# Designing a minibinder against polynucleotide kinase/phosphatase

The target is polynucleotide kinase/phosphatase, or possibly one domain of it.

Target sequence: MSKILFLDLDGTVRKSKSGATFINDPYDQELIVGVEDAIARYHDYKIIGVTNQGGIIAGYKSLENCFEEQRQTLKLLPQMSLLLFCTDNGNTMFRLSQQGLKMHGMPIMTNRSNHFGNFRKPNPGMIVFGLLYSREKLEEVLMVGDRTEDQQAANNANIPFMWAEEWRNGK

Starting binder sequence: LKEEVEELMSELKELFGEVDEKLSKEVDETGSEEAQEKYDEFIYGSIQTYEAVEIAGLPLEEQIEILKAYIKHLRKLLQ

The predicted pose of the binder on its target:
Amino acid sequence: MSKILFLDLDGTVRKSKSGATFINDPYDQELIVGVEDAIARYHDYKIIGVTNQGGIIAGYKSLENCFEEQRQTLKLLPQMSLLLFCTDNGNTMFRLSQQGLKMHGMPIMTNRSNHFGNFRKPNPGMIVFGLLYSREKLEEVLMVGDRTEDQQAANNANIPFMWAEEWRNGK
Amino acid sequence: LKEEVEELMSELKELFGEVDEKLSKEVDETGSEEAQEKYDEFIYGSIQTYEAVEIAGLPLEEQIEILKAYIKHLRKLLQ
């Protein structure tokens, strides 16, 4: 039996130290107040991060800096066993764990009208991957985020959702 | 039938982990485009199967058929 907590990153668990709108320097990040306590309340959950990293497409961030940024997040949150991130319009997902970084591409095929084979939130592909990756029978699941696309991704995966502010404050 | 779906889904998740380990190792060791394509097809097919079973709301008998077919496919990948 497993319990799974899916966490958005920006505005949910991490923010820039500098006050910048986006984390562009991998080391310019810190945990948001309340996150450590919230994670302690979920100590019996497997914790999986799920984040859209659209700054790469927009040209604000190099792929290498994105990888290092996510590595730094795992150092701040050692309880996060898996970190999933999509760097494009939904065709590419990376997963980061203690075993390293792996890339998952969609087959470059027909038009994807669906939401399941698309990794970018609000599509549920990263969440569905996390559910498959967890080998045990699912007992409990929760998605936490601060944006509408986080809520929509959870709804598209048929899992419960909680707003990040509520989650950090002990709800 | 519901219990059978749950048992088959448990088997699918176990096989997913075994195939993921095998195919990701082949990608790491070979670095080949062919190994990467095989791995990506496995991930995508697994996601589609999960959607058909856990999300689409199909009749339980149909869910069982889909699961059995995909489990057979995963076992072939381990051979």

However plausible they look, the structures and binding effects described here are computed predictions, not measurements.

## Asp20 to Glu, Ser24 to Gln, Ile43 to Thr

Problem: In the starting binder, our baseline, Asp20 forms a salt bridge with target Arg95, Ser24 rests against target Lys102, and Ile43 lies on target His104 and Phe129. True or false: changing them to Glu, Gln and Thr, respectively, loosens predicted binding.

Solution: True, and by a wide margin. No reliable binding pose emerges, and the blame cannot be divided among the substitutions. The baseline stays.

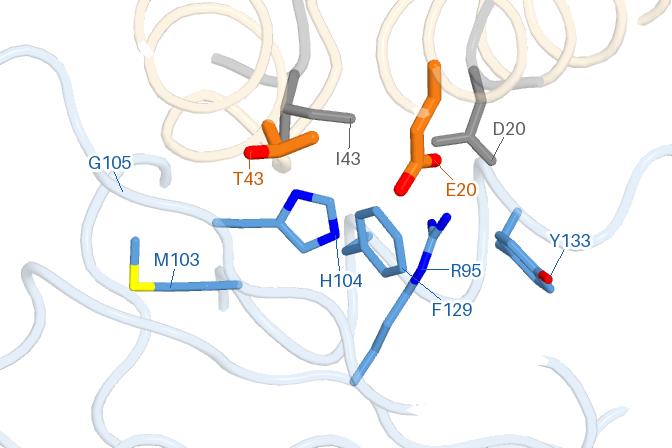
Ile43 to Thr and Asp20 to Glu are overlaid on the baseline pose near target Arg95, His104 and Phe129, with old side chains gray, new ones orange and target residues blue. The close-ups each come from a single predicted structure, whose polar contacts are dashed; the discussion ignores those that don't recur across predictions.

## Glu21 to Asp

Problem: Glu21, on the binder's first helix, only grazes target Arg135. Predict how shortening it to Asp affects complex formation.

Solution: Complex formation is predicted to be essentially unaffected, so the baseline stays. Asp21 does form a salt bridge with target Arg135, but competition from water may leave that pairing worth little.

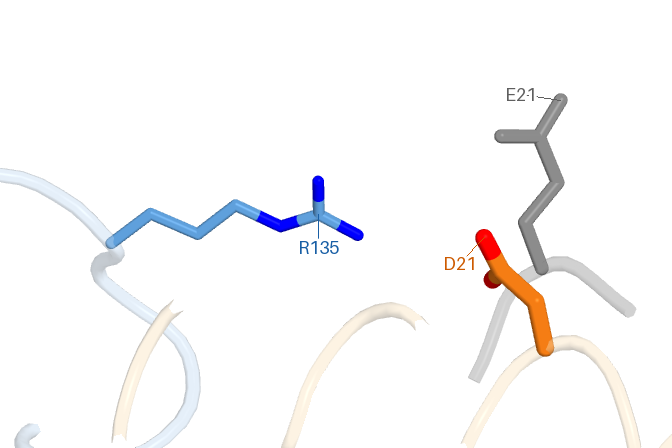
Glu21 to Asp is shown beside target Arg135.

## Lys13 to Glu, Ile43 to Phe, Ile55 to Val

Problem: Binder Lys13 leans on target Arg135, Ile43 on target His104 and Phe129, and Ile55 on target Ala157. Does substituting Glu, Phe and Val, in that order, impair binding?

Solution: Yes, predicted binding is severely impaired, and the variant is dropped. It cannot be placed on the target with confidence. Phe43 might crowd the interface, but its effect is not isolated.

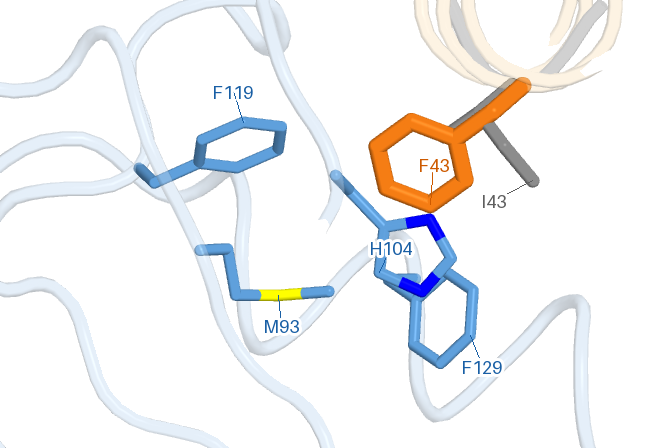
Ile43 to Phe is shown among target Met93, His104, Phe119 and Phe129.

## Ser46 to Asp

Problem: Ser46, on the binder's second helix, just brushes target Leu132. Say plainly whether Asp here helps or harms binding.

Solution: It greatly harms predicted binding, leaving no dependable pose, so Ser46 stays. A likely reason is the cost of stripping water from a charged group beside a hydrophobic leucine.

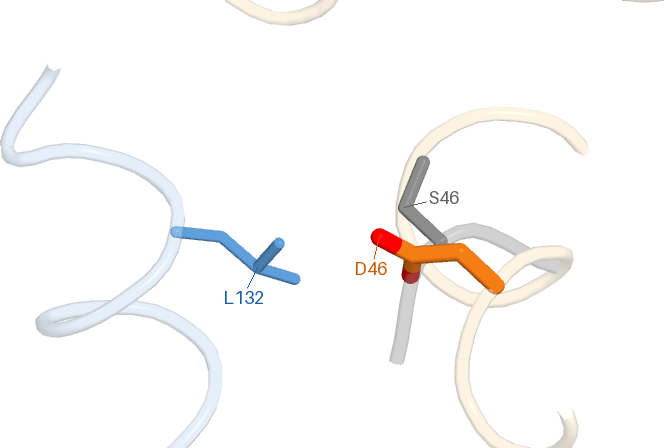
Ser46 to Asp is overlaid on the baseline pose beside target Leu132.

## Phe16 to Leu, Asp20 to Trp, Glu41 to Ala

Problem: Binder Phe16 nestles among target Phe129, Leu132 and Tyr133, Asp20 pairs with target Arg95, and Glu41 hardly reaches target Pro107. True or false: a variant with Leu16, Trp20 and Ala41 is expected to bind less tightly than the baseline.

Solution: True, far less tightly, and it is discarded. No convincing pose remains. Losing an aromatic ring at position 16 or the charge at position 20 could each contribute.

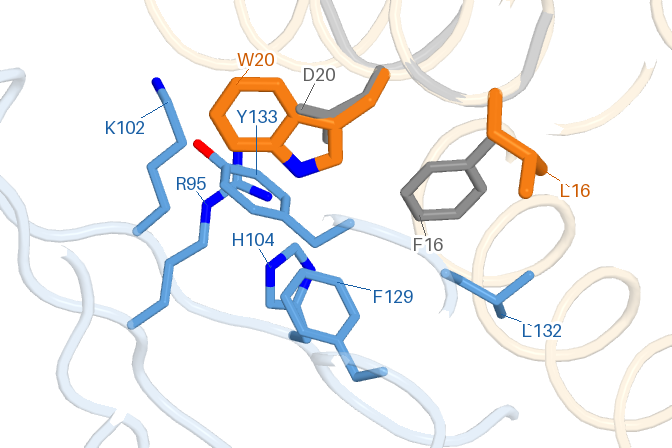
Asp20 to Trp and Phe16 to Leu are overlaid on the baseline pose near target Arg95, Phe129, Leu132 and Tyr133.

## Asp20 to Lys

Problem: Binder Asp20 holds its salt bridge to Arg95, which sits on a target strand. Predict the effect of Lys at this position on complex formation.

Solution: Complex formation is predicted to be strongly disfavoured, with no trustworthy pose, and Asp20 stays. Reversing the charge probably turns attraction to the arginine into repulsion.

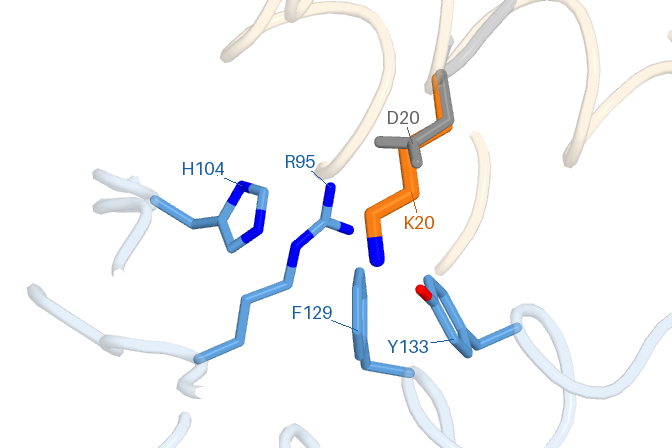
Asp20 to Lys is overlaid on the baseline pose near target Arg95, His104, Phe129 and Tyr133.

## Gly17 to Gln

Problem: Gly17, on the binder's first helix, makes a backbone hydrogen bond to target Arg135. Does replacing it with Gln impair binding?

Solution: No; predicted binding is left about the same, and the baseline stays. Gln17 hydrogen-bonds to the backbone of target Tyr133 and lies against target Arg135, while binder Ser24 gains a hydrogen bond to target Lys102. Added contacts need not bring a net gain.

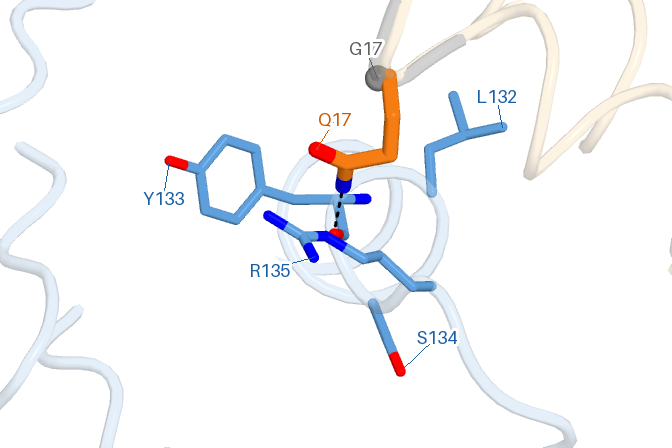
Gly17 to Gln is shown beside target Tyr133 and Arg135.

## Glu51 to Ala

Problem: Glu51, on the binder's second helix, makes only glancing contact with target Phe116. Say plainly whether Ala here helps or harms binding.

Solution: It helps predicted binding greatly, and this variant becomes the baseline. Ala51 settles against target Phe116. Elsewhere, binder Lys13 gains a hydrogen bond to the backbone of target Glu136, and binder Asp40 now touches and hydrogen-bonds to target His104. Removing a charge beside an aromatic ring plausibly lets the whole binder seat better.

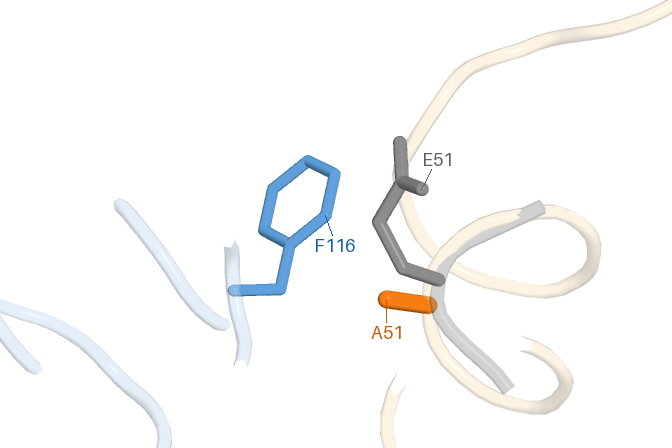
Glu51 to Ala is shown beside target Phe116.

## Lys13 to Val, Gly17 to Tyr, Ile47 to Met

Problem: Binder Lys13 now hydrogen-bonds to the target backbone at Leu131 and Glu136 and leans on target Arg135, which binder Gly17 skims. Binder Ile47 contacts target Phe119, Val128 and Phe129. True or false: Val13, Tyr17 and Met47 together weaken predicted binding.

Solution: True, by a lot, so the baseline stays. Tyr17 gains hydrogen bonds to the target backbone and Met47 also reaches target Gly125, but Val13 loses the lysine's hydrogen bonds, and binder Asp40 leaves target His104. These losses may outweigh the gains.

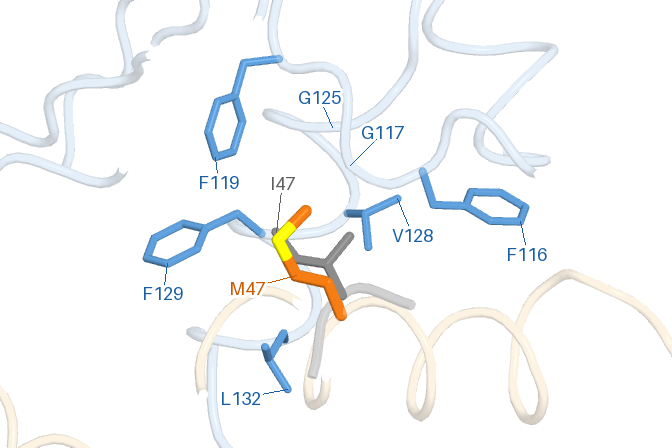
Ile47 to Met is shown among target Phe119, Gly125, Val128 and Phe129.

## Asp40 to Leu

Problem: Asp40, on the binder's second helix, hydrogen-bonds to target His104 and the backbone of target Gly105. Predict how Leu here affects complex formation.

Solution: Complex formation is predicted to be heavily disfavoured, and Asp40 stays. Leu40 meets target Met106 and Ile108 instead, while binder Gln36 and Tyr39 lose their hydrogen bonds to the target. The aspartate seems to hold this stretch of helix in register.

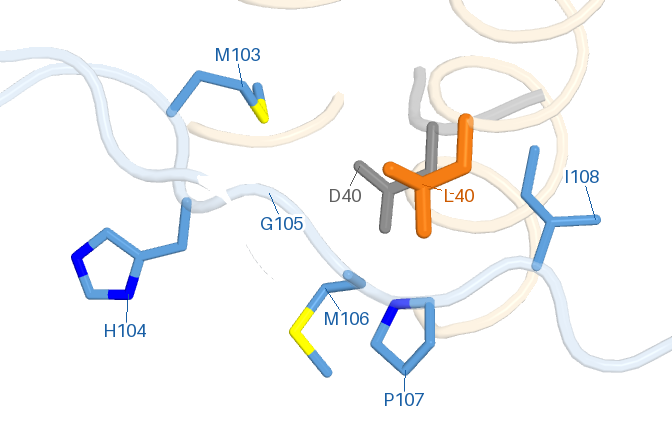
Asp40 to Leu is shown with target His104, Gly105, Met106 and Ile108.

## Asp20 to Met

Problem: Binder Asp20 still pairs with target Arg95. Does an uncharged Met in its place impair binding?

Solution: Yes, modelled binding is badly impaired, and the baseline stays. Met20 reaches target Phe129 and Tyr133, but the salt bridge disappears, along with hydrogen bonds from binder Gln36, Tyr39 and Asp40. Hydrophobic contact apparently cannot replace this polar network.

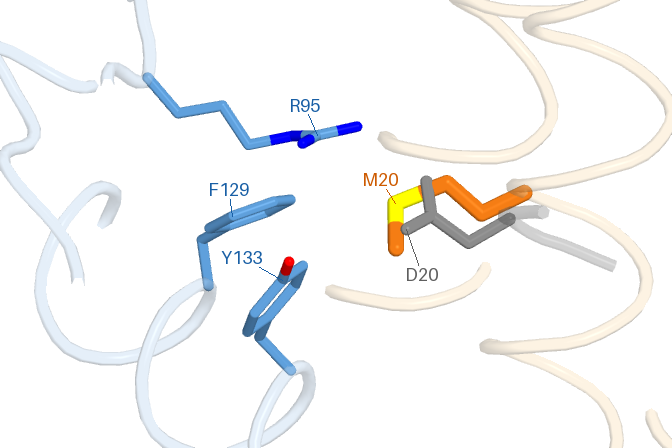
Asp20 to Met is shown with target Arg95, Phe129 and Tyr133.

## Phe16 to Tyr, Glu41 to Ile, Ala51 to Arg

Problem: Binder Phe16 contacts target Phe129, Leu132 and Tyr133, Glu41 now rests on target Pro107, and Ala51 sits against target Phe116. Say plainly whether Tyr16, Ile41 and Arg51 together help or harm binding.

Solution: They harm predicted binding severely, and none is kept. Ile41 and Arg51 retain their predecessors' partners, but Tyr16 keeps only target Leu132, and binder Asp40 loses target His104. The added hydroxyl or the return of charge at position 51 could be responsible.

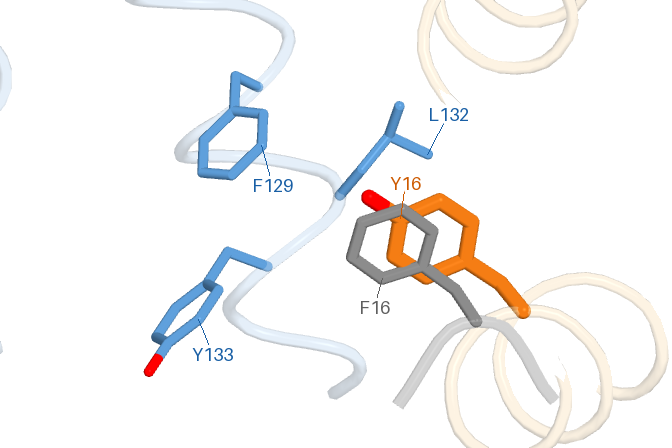
Phe16 to Tyr is shown with target Phe129, Leu132 and Tyr133.

## Ile43 to Val

Problem: Ile43, on the binder's second helix, spans target His104 and Phe129. True or false: the Val variant is expected to bind less tightly than the baseline.

Solution: True, so Ile43 stays. Val43 keeps target Phe129 but loses His104, and binder Asp40 and Ile47 shed contacts too. Being a carbon smaller, valine probably underfills the space.

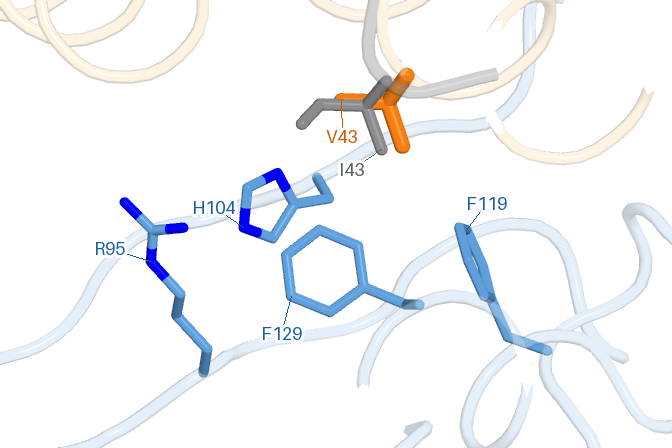
Ile43 to Val is shown with target His104 and Phe129.

## Glu18 to Lys

Problem: Glu18, on the binder's first helix, scarcely meets target Arg135. Predict the effect of Lys here on complex formation.

Solution: Complex formation is predicted to be roughly unchanged, and the baseline stays. Lys18 makes no lasting target contact, which probably explains why this charge reversal is tolerated.

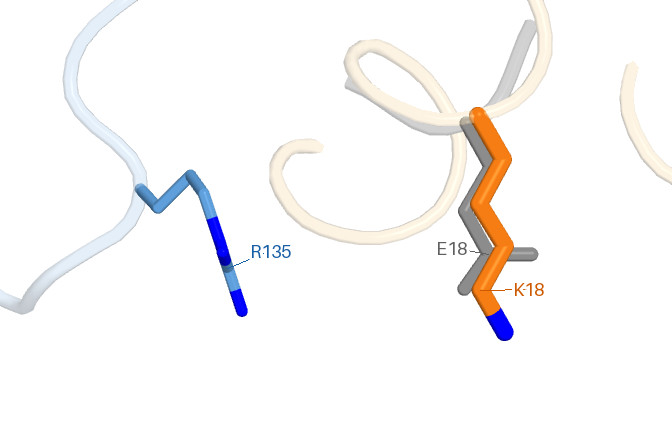
Glu18 to Lys is shown with target Arg135.

## Glu6 to Arg, Lys13 to His, Tyr50 to Leu

Problem: Binder Glu6 forms a salt bridge with target Lys137, Lys13 hydrogen-bonds to the target backbone at Leu131 and Glu136, and Tyr50 covers target Val128, Leu131 and Leu132. Do Arg6, His13 and Leu50 together impair binding?

Solution: Yes, computed binding is impaired, and the baseline stays. Leu50 keeps the same partners, and His13 bonds to the target backbone at Leu132 and Ser134 instead. Arg6 puts positive charge beside target Lys137, a plausible cause that is not tested alone.

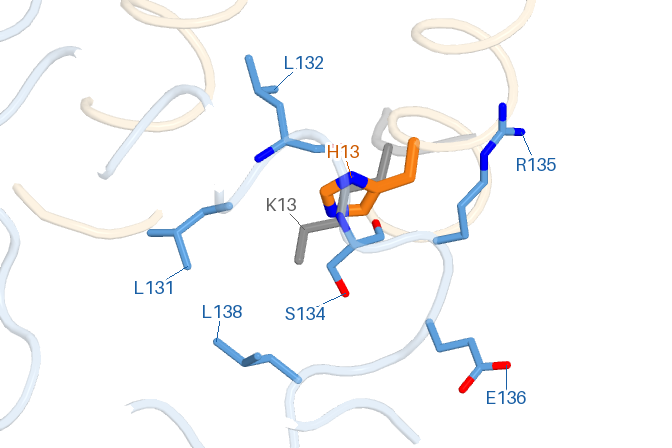
Lys13 to His is shown with target Leu131, Leu132, Ser134 and Glu136.

## Tyr39 to Trp, Gln48 to Met, Ala56 to Val

Problem: On the binder's second helix, Tyr39 hydrogen-bonds to target Arg95 and rests on target His104, Gln48 grazes target Phe116 and Gly117, and Ala56 has no consistent partner. Say plainly whether Trp39, Met48 and Val56 together help or harm binding.

Solution: They help predicted binding, and all three join the baseline. Trp39 lies against target Lys102 and His104, Met48 meets target His115, and Val56 reaches target Phe116. Binder Asp28 also gains a salt bridge with target Lys102. Broader nonpolar contact may explain the gain, though no single substitution can be credited.

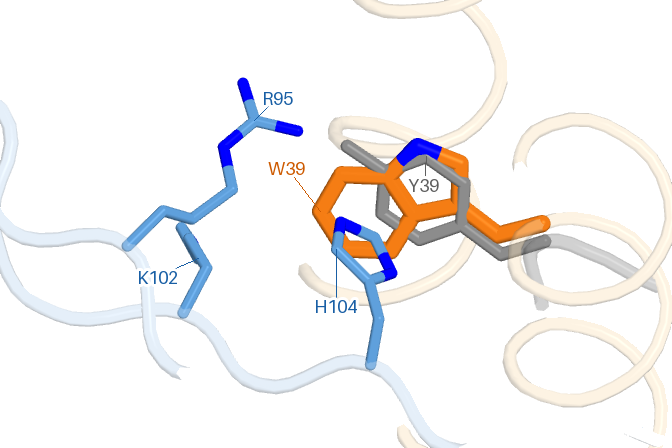
Tyr39 to Trp is shown with target Arg95, Lys102 and His104.

## Asp20 to Glu

Problem: Binder Asp20 keeps its salt bridge to target Arg95 in this baseline. True or false: Glu, with the same charge and an extra methylene, loosens predicted binding.

Solution: True, drastically, and Asp20 stays. The variant has no reliable pose, suggesting that this site depends on side-chain length as well as charge.

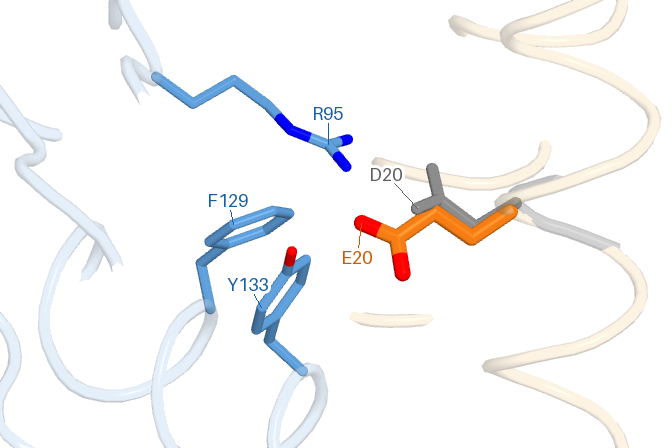
Asp20 to Glu is overlaid on the baseline pose near target Arg95, Phe129 and Tyr133.

## What this target wants from a binder

The best design carries Glu51 to Ala, Tyr39 to Trp, Gln48 to Met and Ala56 to Val, and is predicted to bind far better than the starting binder.

Final sequence: LKEEVEELMSELKELFGEVDEKLSKEVDETGSEEAQEKWDEFIYGSIMTYAAVEIVGLPLEEQIEILKAYIKHLRKLLQ

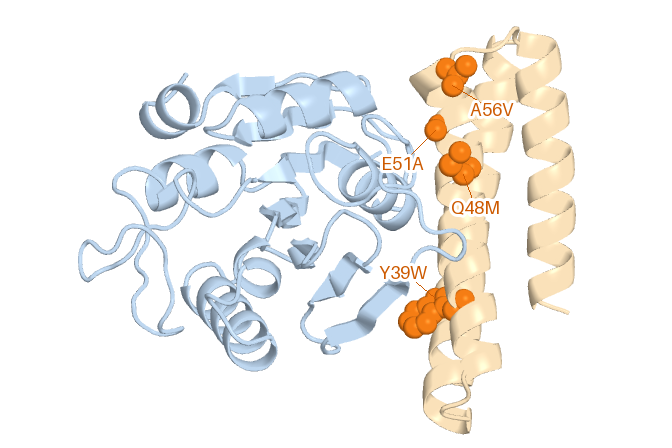
The final complex is shown with the target pale blue, the binder pale orange and the side chains that differ from the start as orange spheres.

The predictions favour short acidic side chains at two binder positions: Asp20 facing target Arg95, and Asp40 facing target His104 and Gly105. Beside them, binder Phe16, Ile43, Ile47 and Tyr50 supply nonpolar bulk against the target helix bearing Val128, Phe129 and Leu132. Of these, only Ile43 is tested alone, and it is preferred to the smaller Val.

Near the target's His115 and Phe116 loop, the predictions favour a nonpolar binder surface, most clearly Ala51. Binder Met48 and Val56 are favoured as a group with Trp39. Binder Glu6 and Lys13 add polar contacts to the target loop around Glu136, though their separate worth is unknown.

The predictions argue against Glu, Lys or Met at binder position 20, Leu at 40, and acidic side chains at 46 or 51, beside hydrophobic target residues. The single substitutions at binder positions 17, 18 and 21 make little predicted difference, even where they add a hydrogen bond or salt bridge.